# Reading a minibinder's interface with a CheW-like protein

The starting design is a 92-residue minibinder that lays its strands and adjoining loops against a CheW-like domain-containing protein from Azospirillum.

Target sequence: MHEYESGERVGRYLVLIDVDGRLHALSSNAIQGVSQDDADPGECILALNGGRFLRLPVPFGQALDWLR

Starting design: SPSEEEIRRVIREAFAKIRADKLKAEFVKTSPISLSDLKEMGEVVAKALREQGVEPVVEFNPNLVRHTMRDSKGRLIKVYLMRNGLSFSVIN

Here is the predicted structure of the unmutated complex.
Amino acid sequence: MHEYESGERVGRYLVLIDVDGRLHALSSNAIQGVSQDDADPGECILALNGGRFLRLPVPFGQALDWLR
Amino acid sequence: SPSEEEIRRVIREAFAKIRADKLKAEFVKTSPISLSDLKEMGEVVAKALREQGVEPVVEFNPNLVRHTMRDSKGRLIKVYLMRNGLSFSVIN
Repeated sequence: MHEYESGERVGRYLVLIDVDGRLHALSSNAIQGVSQDDADPGECILALNGGRFLRLPVPFGQALDWLR
Repeated sequence: SPSEEEIRRVIREAFAKIRADKLKAEFVKTSPISLSDLKEMGEVVAKALREQGVEPVVEFNPNLVRHTMRDSKGRLIKVYLMRNGLSFSVIN
């Protein structure tokens, strides 16, 4: 059984795990941006299409590295 | 309850043990780290905190373990464990 890792790419999708442990497979055009959370710098906020947001259990810099 | 510095030291030591165990397991095995390994990692962190007098709230999910606790100043500390990453933060 394959267990996905956050930051892994599968085809054109980036796999991310949110703070609740849910897996998301996102294409680059589904992602609007990432914001640092100054109050909780071990987390960051990923903005998606349709006004949706994911909270990620990693600092902004790590998320930015995955998005590269 | 322990200070932020003491809690950070405990977390760093637990992370070092987890990394050392993963290195040894990969040296001996060909398999990637499984869900059961993630739960074991979470238990290592929780045990280390409890030995220092900290009782974390531990949430186990298939892809993530989260430990939540407070230091002696009441600051919130979160530890996130993923199969490929370990992180923590301190929140006032």

Every structure and binding effect here is a computed estimate, presumably sensible but never measured.

Target residues are labelled as such; all others belong to the binder. Leu64, Tyr80 and Met82 cover a nonpolar patch formed by target Ile17, Val19 and Pro57. Lys78 pairs with target Asp40 and Glu43, while Arg83 reaches target Glu3. Each step mutates the incumbent, the best design so far.

## The rim of the site

Step 1. What does Asn61Leu do in strand 2?

Result: It is predicted to be helpful and is carried forward. Asparagine only grazes target Asp20 and Gly21, whereas leucine rests against target Asp20, and neighboring Pro62 settles on target Gly21. Closer packing on this loop plausibly outweighs the contacts that Leu64 and Met82 give up.

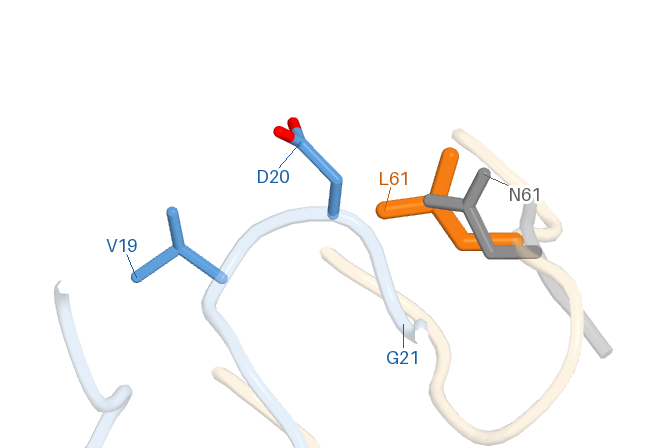
Asn61Leu beside target Val19, Asp20 and Gly21, with the old side chain gray, the new one orange and target residues blue. Throughout, dashed lines are the polar contacts of just the one model drawn; a bond that most other predictions lack is treated as absent in the text.

Step 2. How do Pro32Ile, in a loop, and Leu35Met, in helix 2, fare together?

Result: The pair is a predicted loss. Ile32 loosens proline's contact with target Glu5. Met35 keeps the backbone hydrogen bond to target Glu3 but loses leucine's packing there. Either mutation could be responsible.

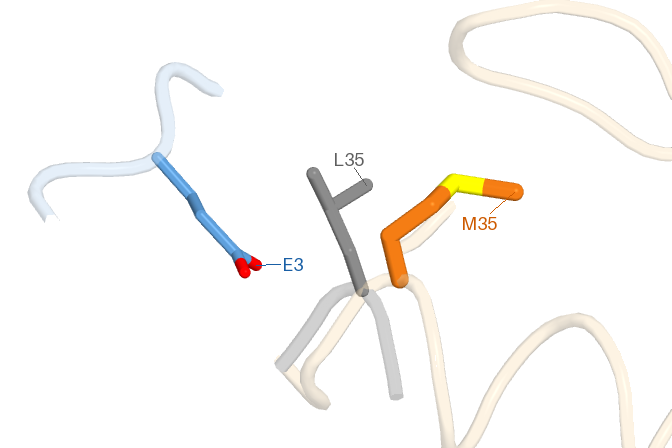
Leu35Met beside target Glu3.

## The central sheet and nearby loops

Step 3. What follows from Leu64Gln in strand 3 with Lys78Arg in strand 4?

Result: They are expected to hurt badly. In the incumbent, Leu64 touches target Gly21 and Lys78 forms a salt bridge with target Glu43. The variant cannot be placed reliably, so added polarity at 64 and a bulkier charged group at 78 both remain suspects.

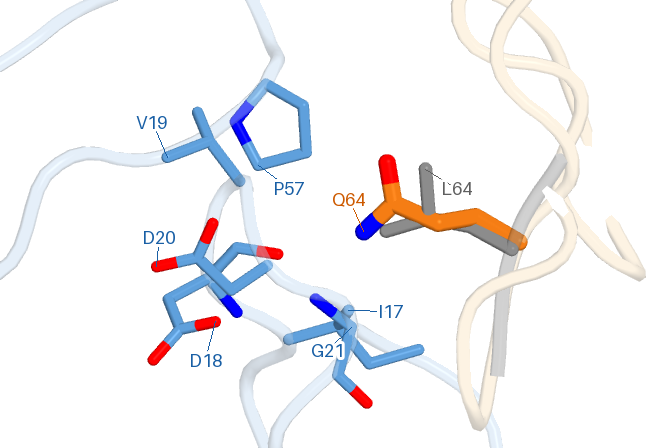
Leu64Gln laid onto the incumbent's pose, near target Ile17, Asp18, Val19, Asp20, Gly21 and Pro57.

Step 4. How does Tyr80Leu, in strand 4, compare?

Result: It is a large predicted loss. Tyrosine lies against target Val19, Glu43 and Pro57 and hydrogen-bonds to that glutamate. Leucine offers neither ring nor hydroxyl, which may be why no dependable binding arrangement emerges.

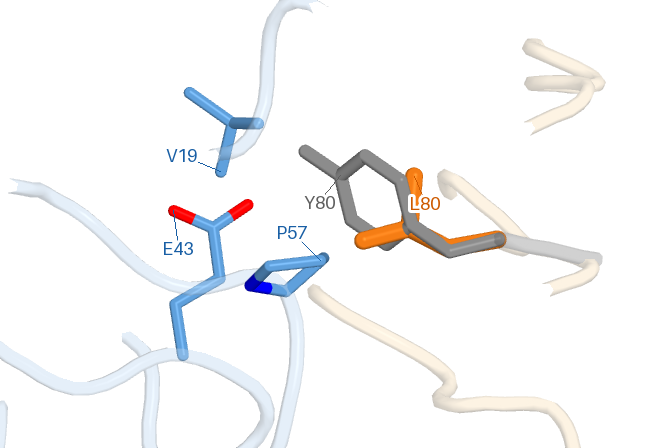
Tyr80Leu laid onto the incumbent's pose, near target Val19, Glu43 and Pro57.

Step 5. What about Leu64Glu alone?

Result: This is predicted to be very harmful. A carboxylate replaces the leucine beside target Gly21, and the binder's placement becomes uncertain. Together with the glutamine variant, this suggests a preference for a nonpolar side chain here.

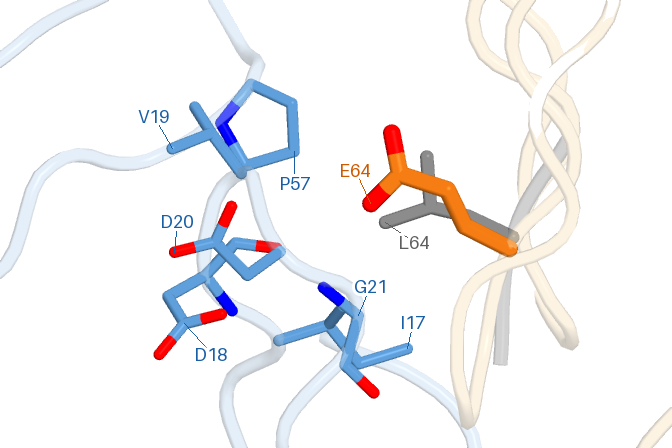
Leu64Glu laid onto the incumbent's pose, near target Ile17, Asp18, Val19, Asp20, Gly21 and Pro57.

Step 6. What does Arg66Asp do in strand 3?

Result: A large loss is predicted. Arginine donates a hydrogen bond to the backbone of target Val19; with aspartate, no convincing complex forms. Repulsion from nearby target Asp20 is a plausible cause.

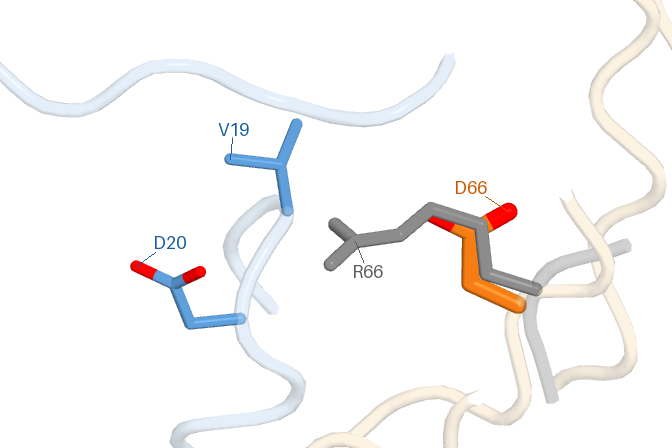
Arg66Asp laid onto the incumbent's pose, near target Val19 and Asp20.

Step 7. How do the loop mutation Asn63Asp and Val90Ala, in strand 5, fare?

Result: Together they are expected to hurt greatly. Asn63 touches target Ile17 and Leu23 and hydrogen-bonds to the backbone of target Gly21, while Val90 just brushes target Ala39 and Asp40. The variant has no trustworthy placement. Losing the amide donor may matter, but neither mutation is tested alone.

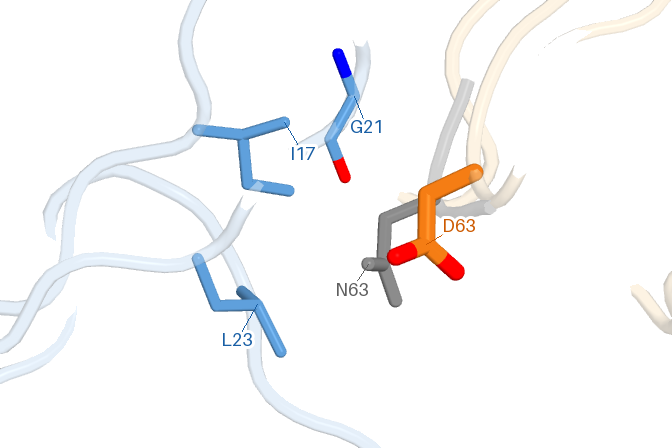
Asn63Asp with target Ile17, Gly21 and Leu23.

Step 8. What is the effect of Pro32Lys?

Result: It is predicted to be harmless but no real gain, so the incumbent stays. Lysine retains contact with target Glu5 and adds a salt bridge, while Pro62 leaves target Gly21. Competition from water may limit the new ion pair's value.

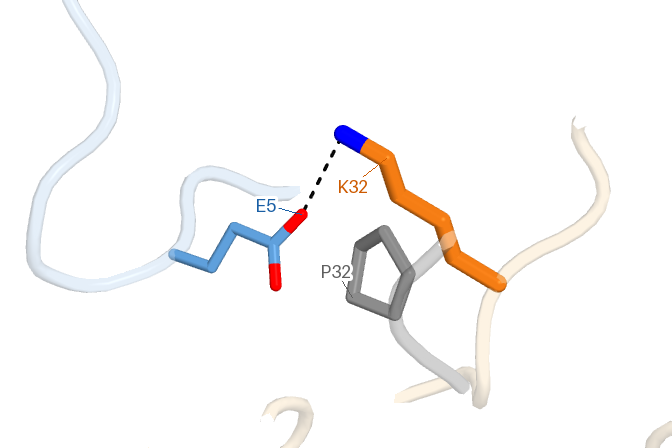
Pro32Lys beside target Glu5.

Step 9. What happens with Lys78Ala?

Result: The predicted loss is large. Alanine removes the salt bridge to target Glu43, and the binder no longer docks convincingly. This acidic loop apparently needs a positive partner.

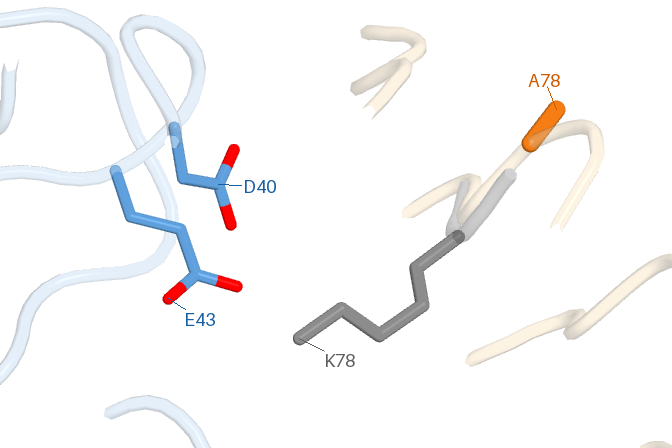
Lys78Ala laid onto the incumbent's pose, near target Asp40 and Glu43.

## Around the target's N-terminal segment

Step 10. How do Ser34Pro, in a loop, and Thr68Ile, in strand 3, fare together?

Result: They bring a large predicted gain, and both join the incumbent. Position 34 still only skims target Glu3, and position 68 makes no lasting contact in either form. Elsewhere, Ala25 gains packing on target Pro41 and Pro59, and Leu64 on target Val19. Arg66 and Tyr80 lose their contacts with that valine, and Ser89 leaves target Glu43. A stiffer loop or steadier strand might reseat the binder, but the credit cannot be divided.

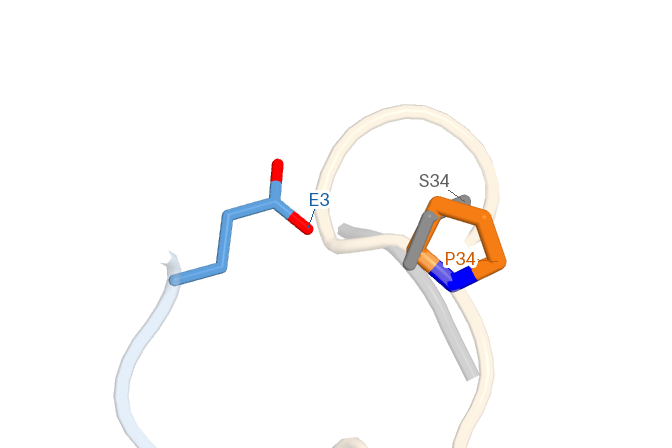
Ser34Pro beside target Glu3.

Step 11. What does Ser31Pro do in the same loop?

Result: It is expected to hurt. Neither residue steadily touches the target. Ala25 loses target Pro41, although Arg66 regains its bond to target Val19 and Met82 meets target Pro57. These mixed changes leave the outcome unexplained.

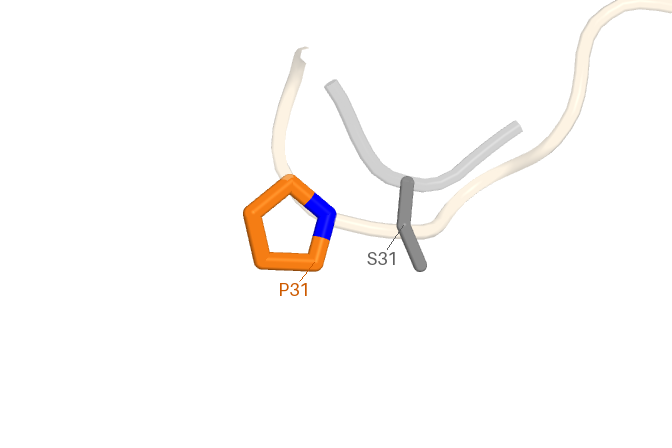
Ser31Pro, with no target residue close enough to draw.

Step 12. What follows from Pro34Tyr with Asn63Tyr?

Result: The combination is predicted to be very harmful. Both tyrosines lean on target Glu3, and Arg66 gains a salt bridge to target Asp20. However, position 63 loses its hydrogen bond to target Gly21, Ala25 leaves target Pro41 and Pro59, and Phe27 leaves target Val58. Either ring may tilt strand 1 away.

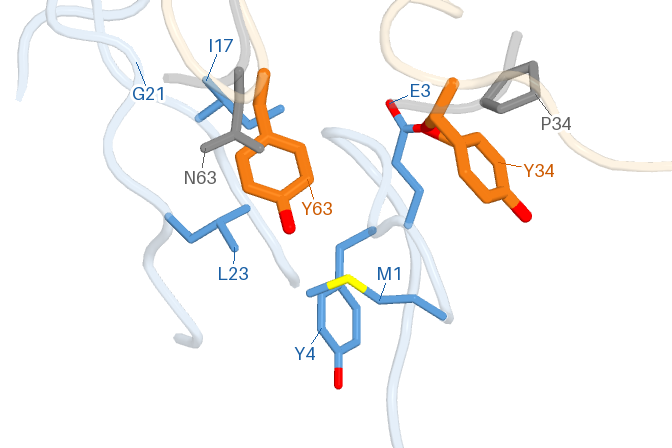
Asn63Tyr and Pro34Tyr with target Met1, Glu3, Tyr4, Ile17, Gly21 and Leu23.

## Strands 4 and 5, and helix 2

Step 13. How does Ser87Leu fare in strand 5?

Result: It is expected to hurt severely. Serine hydrogen-bonds to the backbone of target Pro57 and touches target Val58. Leucine holds neither contact, and the binder shifts, shedding packing at Ala25, Pro62 and Asn63. The site probably suits a small hydrogen-bond donor.

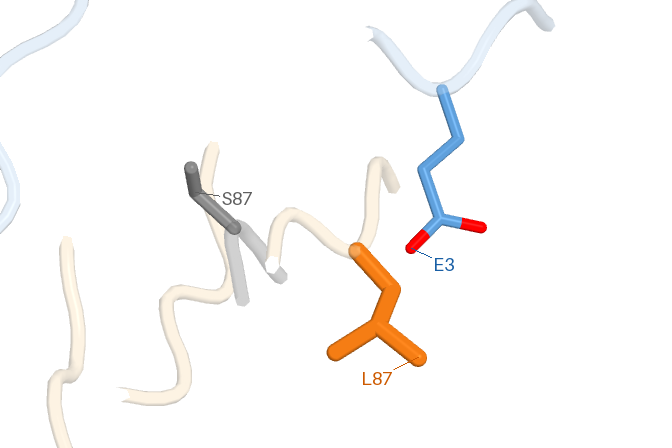
Ser87Leu with target Glu3, the old binder laid onto the new pose.

Step 14. What about the loop mutation Arg83Trp?

Result: This gives a large predicted loss. Arginine forms salt bridges with target Glu3 and Glu5 and bonds to the former's backbone. Tryptophan leaves the docking unresolved, presumably because a neutral ring cannot complement these acids.

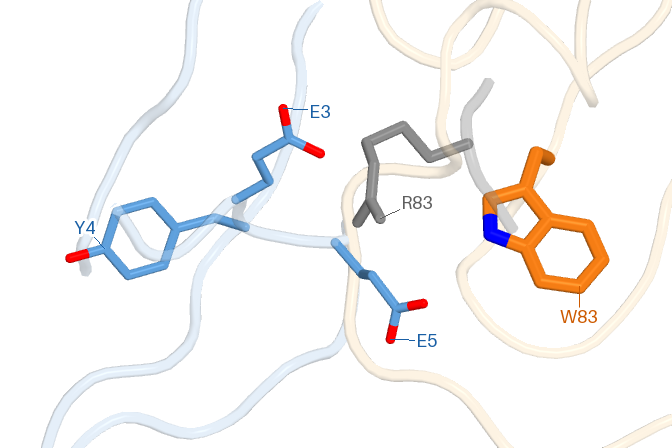
Arg83Trp laid onto the incumbent's pose, near target Glu3, Tyr4 and Glu5.

Step 15. What does Ser89Asp do in strand 5?

Result: It is predicted to be very harmful. Serine lightly touches target Asp40 and Gly42. Aspartate gains packing and a hydrogen bond at the glycine's backbone, but brings negative charge close to target Asp40 and Glu43. Repulsion likely dominates.

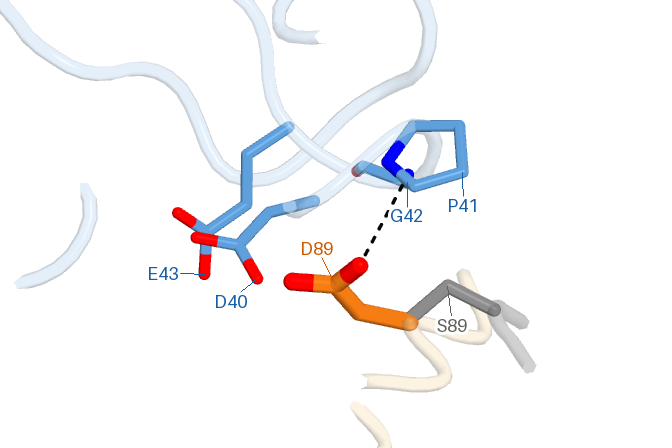
Ser89Asp with target Asp40, Pro41, Gly42 and Glu43.

Step 16. How does Tyr80Ile compare?

Result: A large loss is predicted. The incumbent's tyrosine bonds to target Glu43 and rests against it and target Pro57. Isoleucine, like leucine, yields no reliable complex, suggesting that hydrophobicity alone is insufficient.

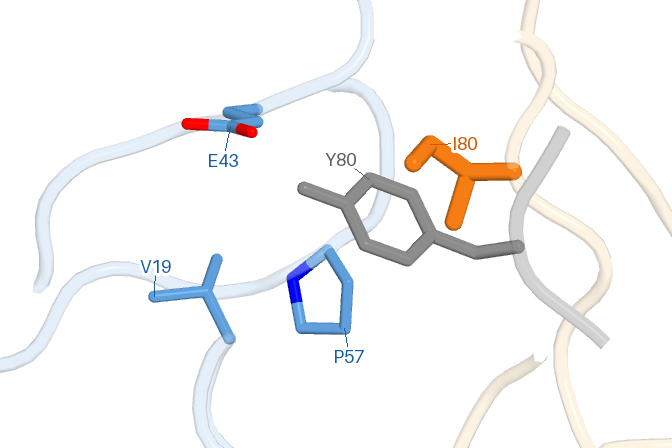
Tyr80Ile laid onto the incumbent's pose, near target Val19, Glu43 and Pro57.

Step 17. What is the effect of Glu40Lys in the binder's helix 2?

Result: It is expected to help and is kept. Neither side chain makes a persistent target contact, but Leu64 and Met82 now reach target Ile17, and Arg66 recovers its bond to target Val19. The charge reversal may suit this acidic target from a distance.

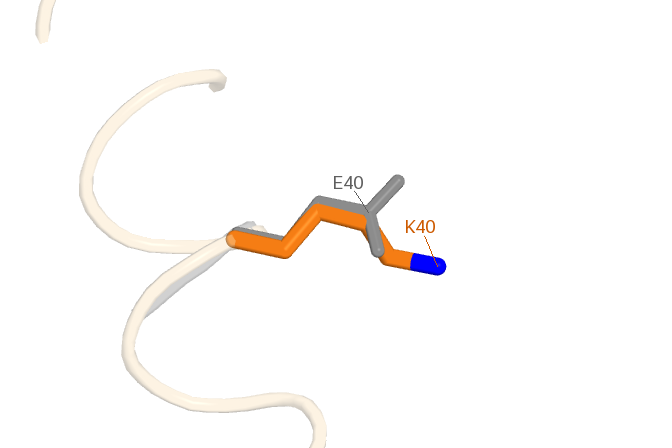
Glu40Lys, with no target residue close enough to draw.

## The whole interface

The best design carries Ser34Pro, Glu40Lys, Asn61Leu and Thr68Ile, a large predicted gain over the start, with a confidently modelled interface.

Final design: SPSEEEIRRVIREAFAKIRADKLKAEFVKTSPIPLSDLKKMGEVVAKALREQGVEPVVEFLPNLVRHIMRDSKGRLIKVYLMRNGLSFSVIN

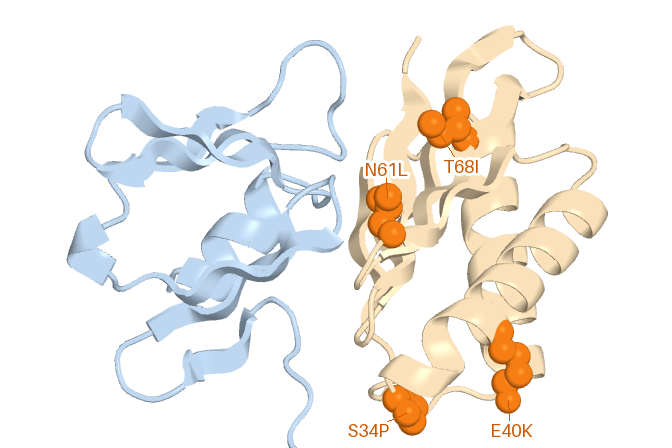
The final complex, with the target pale blue, the binder pale orange and side chains that differ from the start as orange spheres.

The predictions favor a nonpolar center flanked by positive charge. Leu64 and Met82 cover the patch around target Ile17, with further packing from Leu61, Ala25 and Phe27. Tyr80 supplies a ring and hydroxyl at target Glu43. Lys78 meets target Asp40 and Glu43, and Arg83 meets target Glu3. Compact donors, Asn63 and Ser87, suit the target's backbone. Away from the main contacts, Lys40 is favored, as are Pro34 and Ile68 as a pair.

The predictions disfavor acids at 64, 66 and 89, and possibly 63, as well as removing positive charge at 78 or 83, leucine or isoleucine at 80, nonpolar bulk at 87 and proline at 31.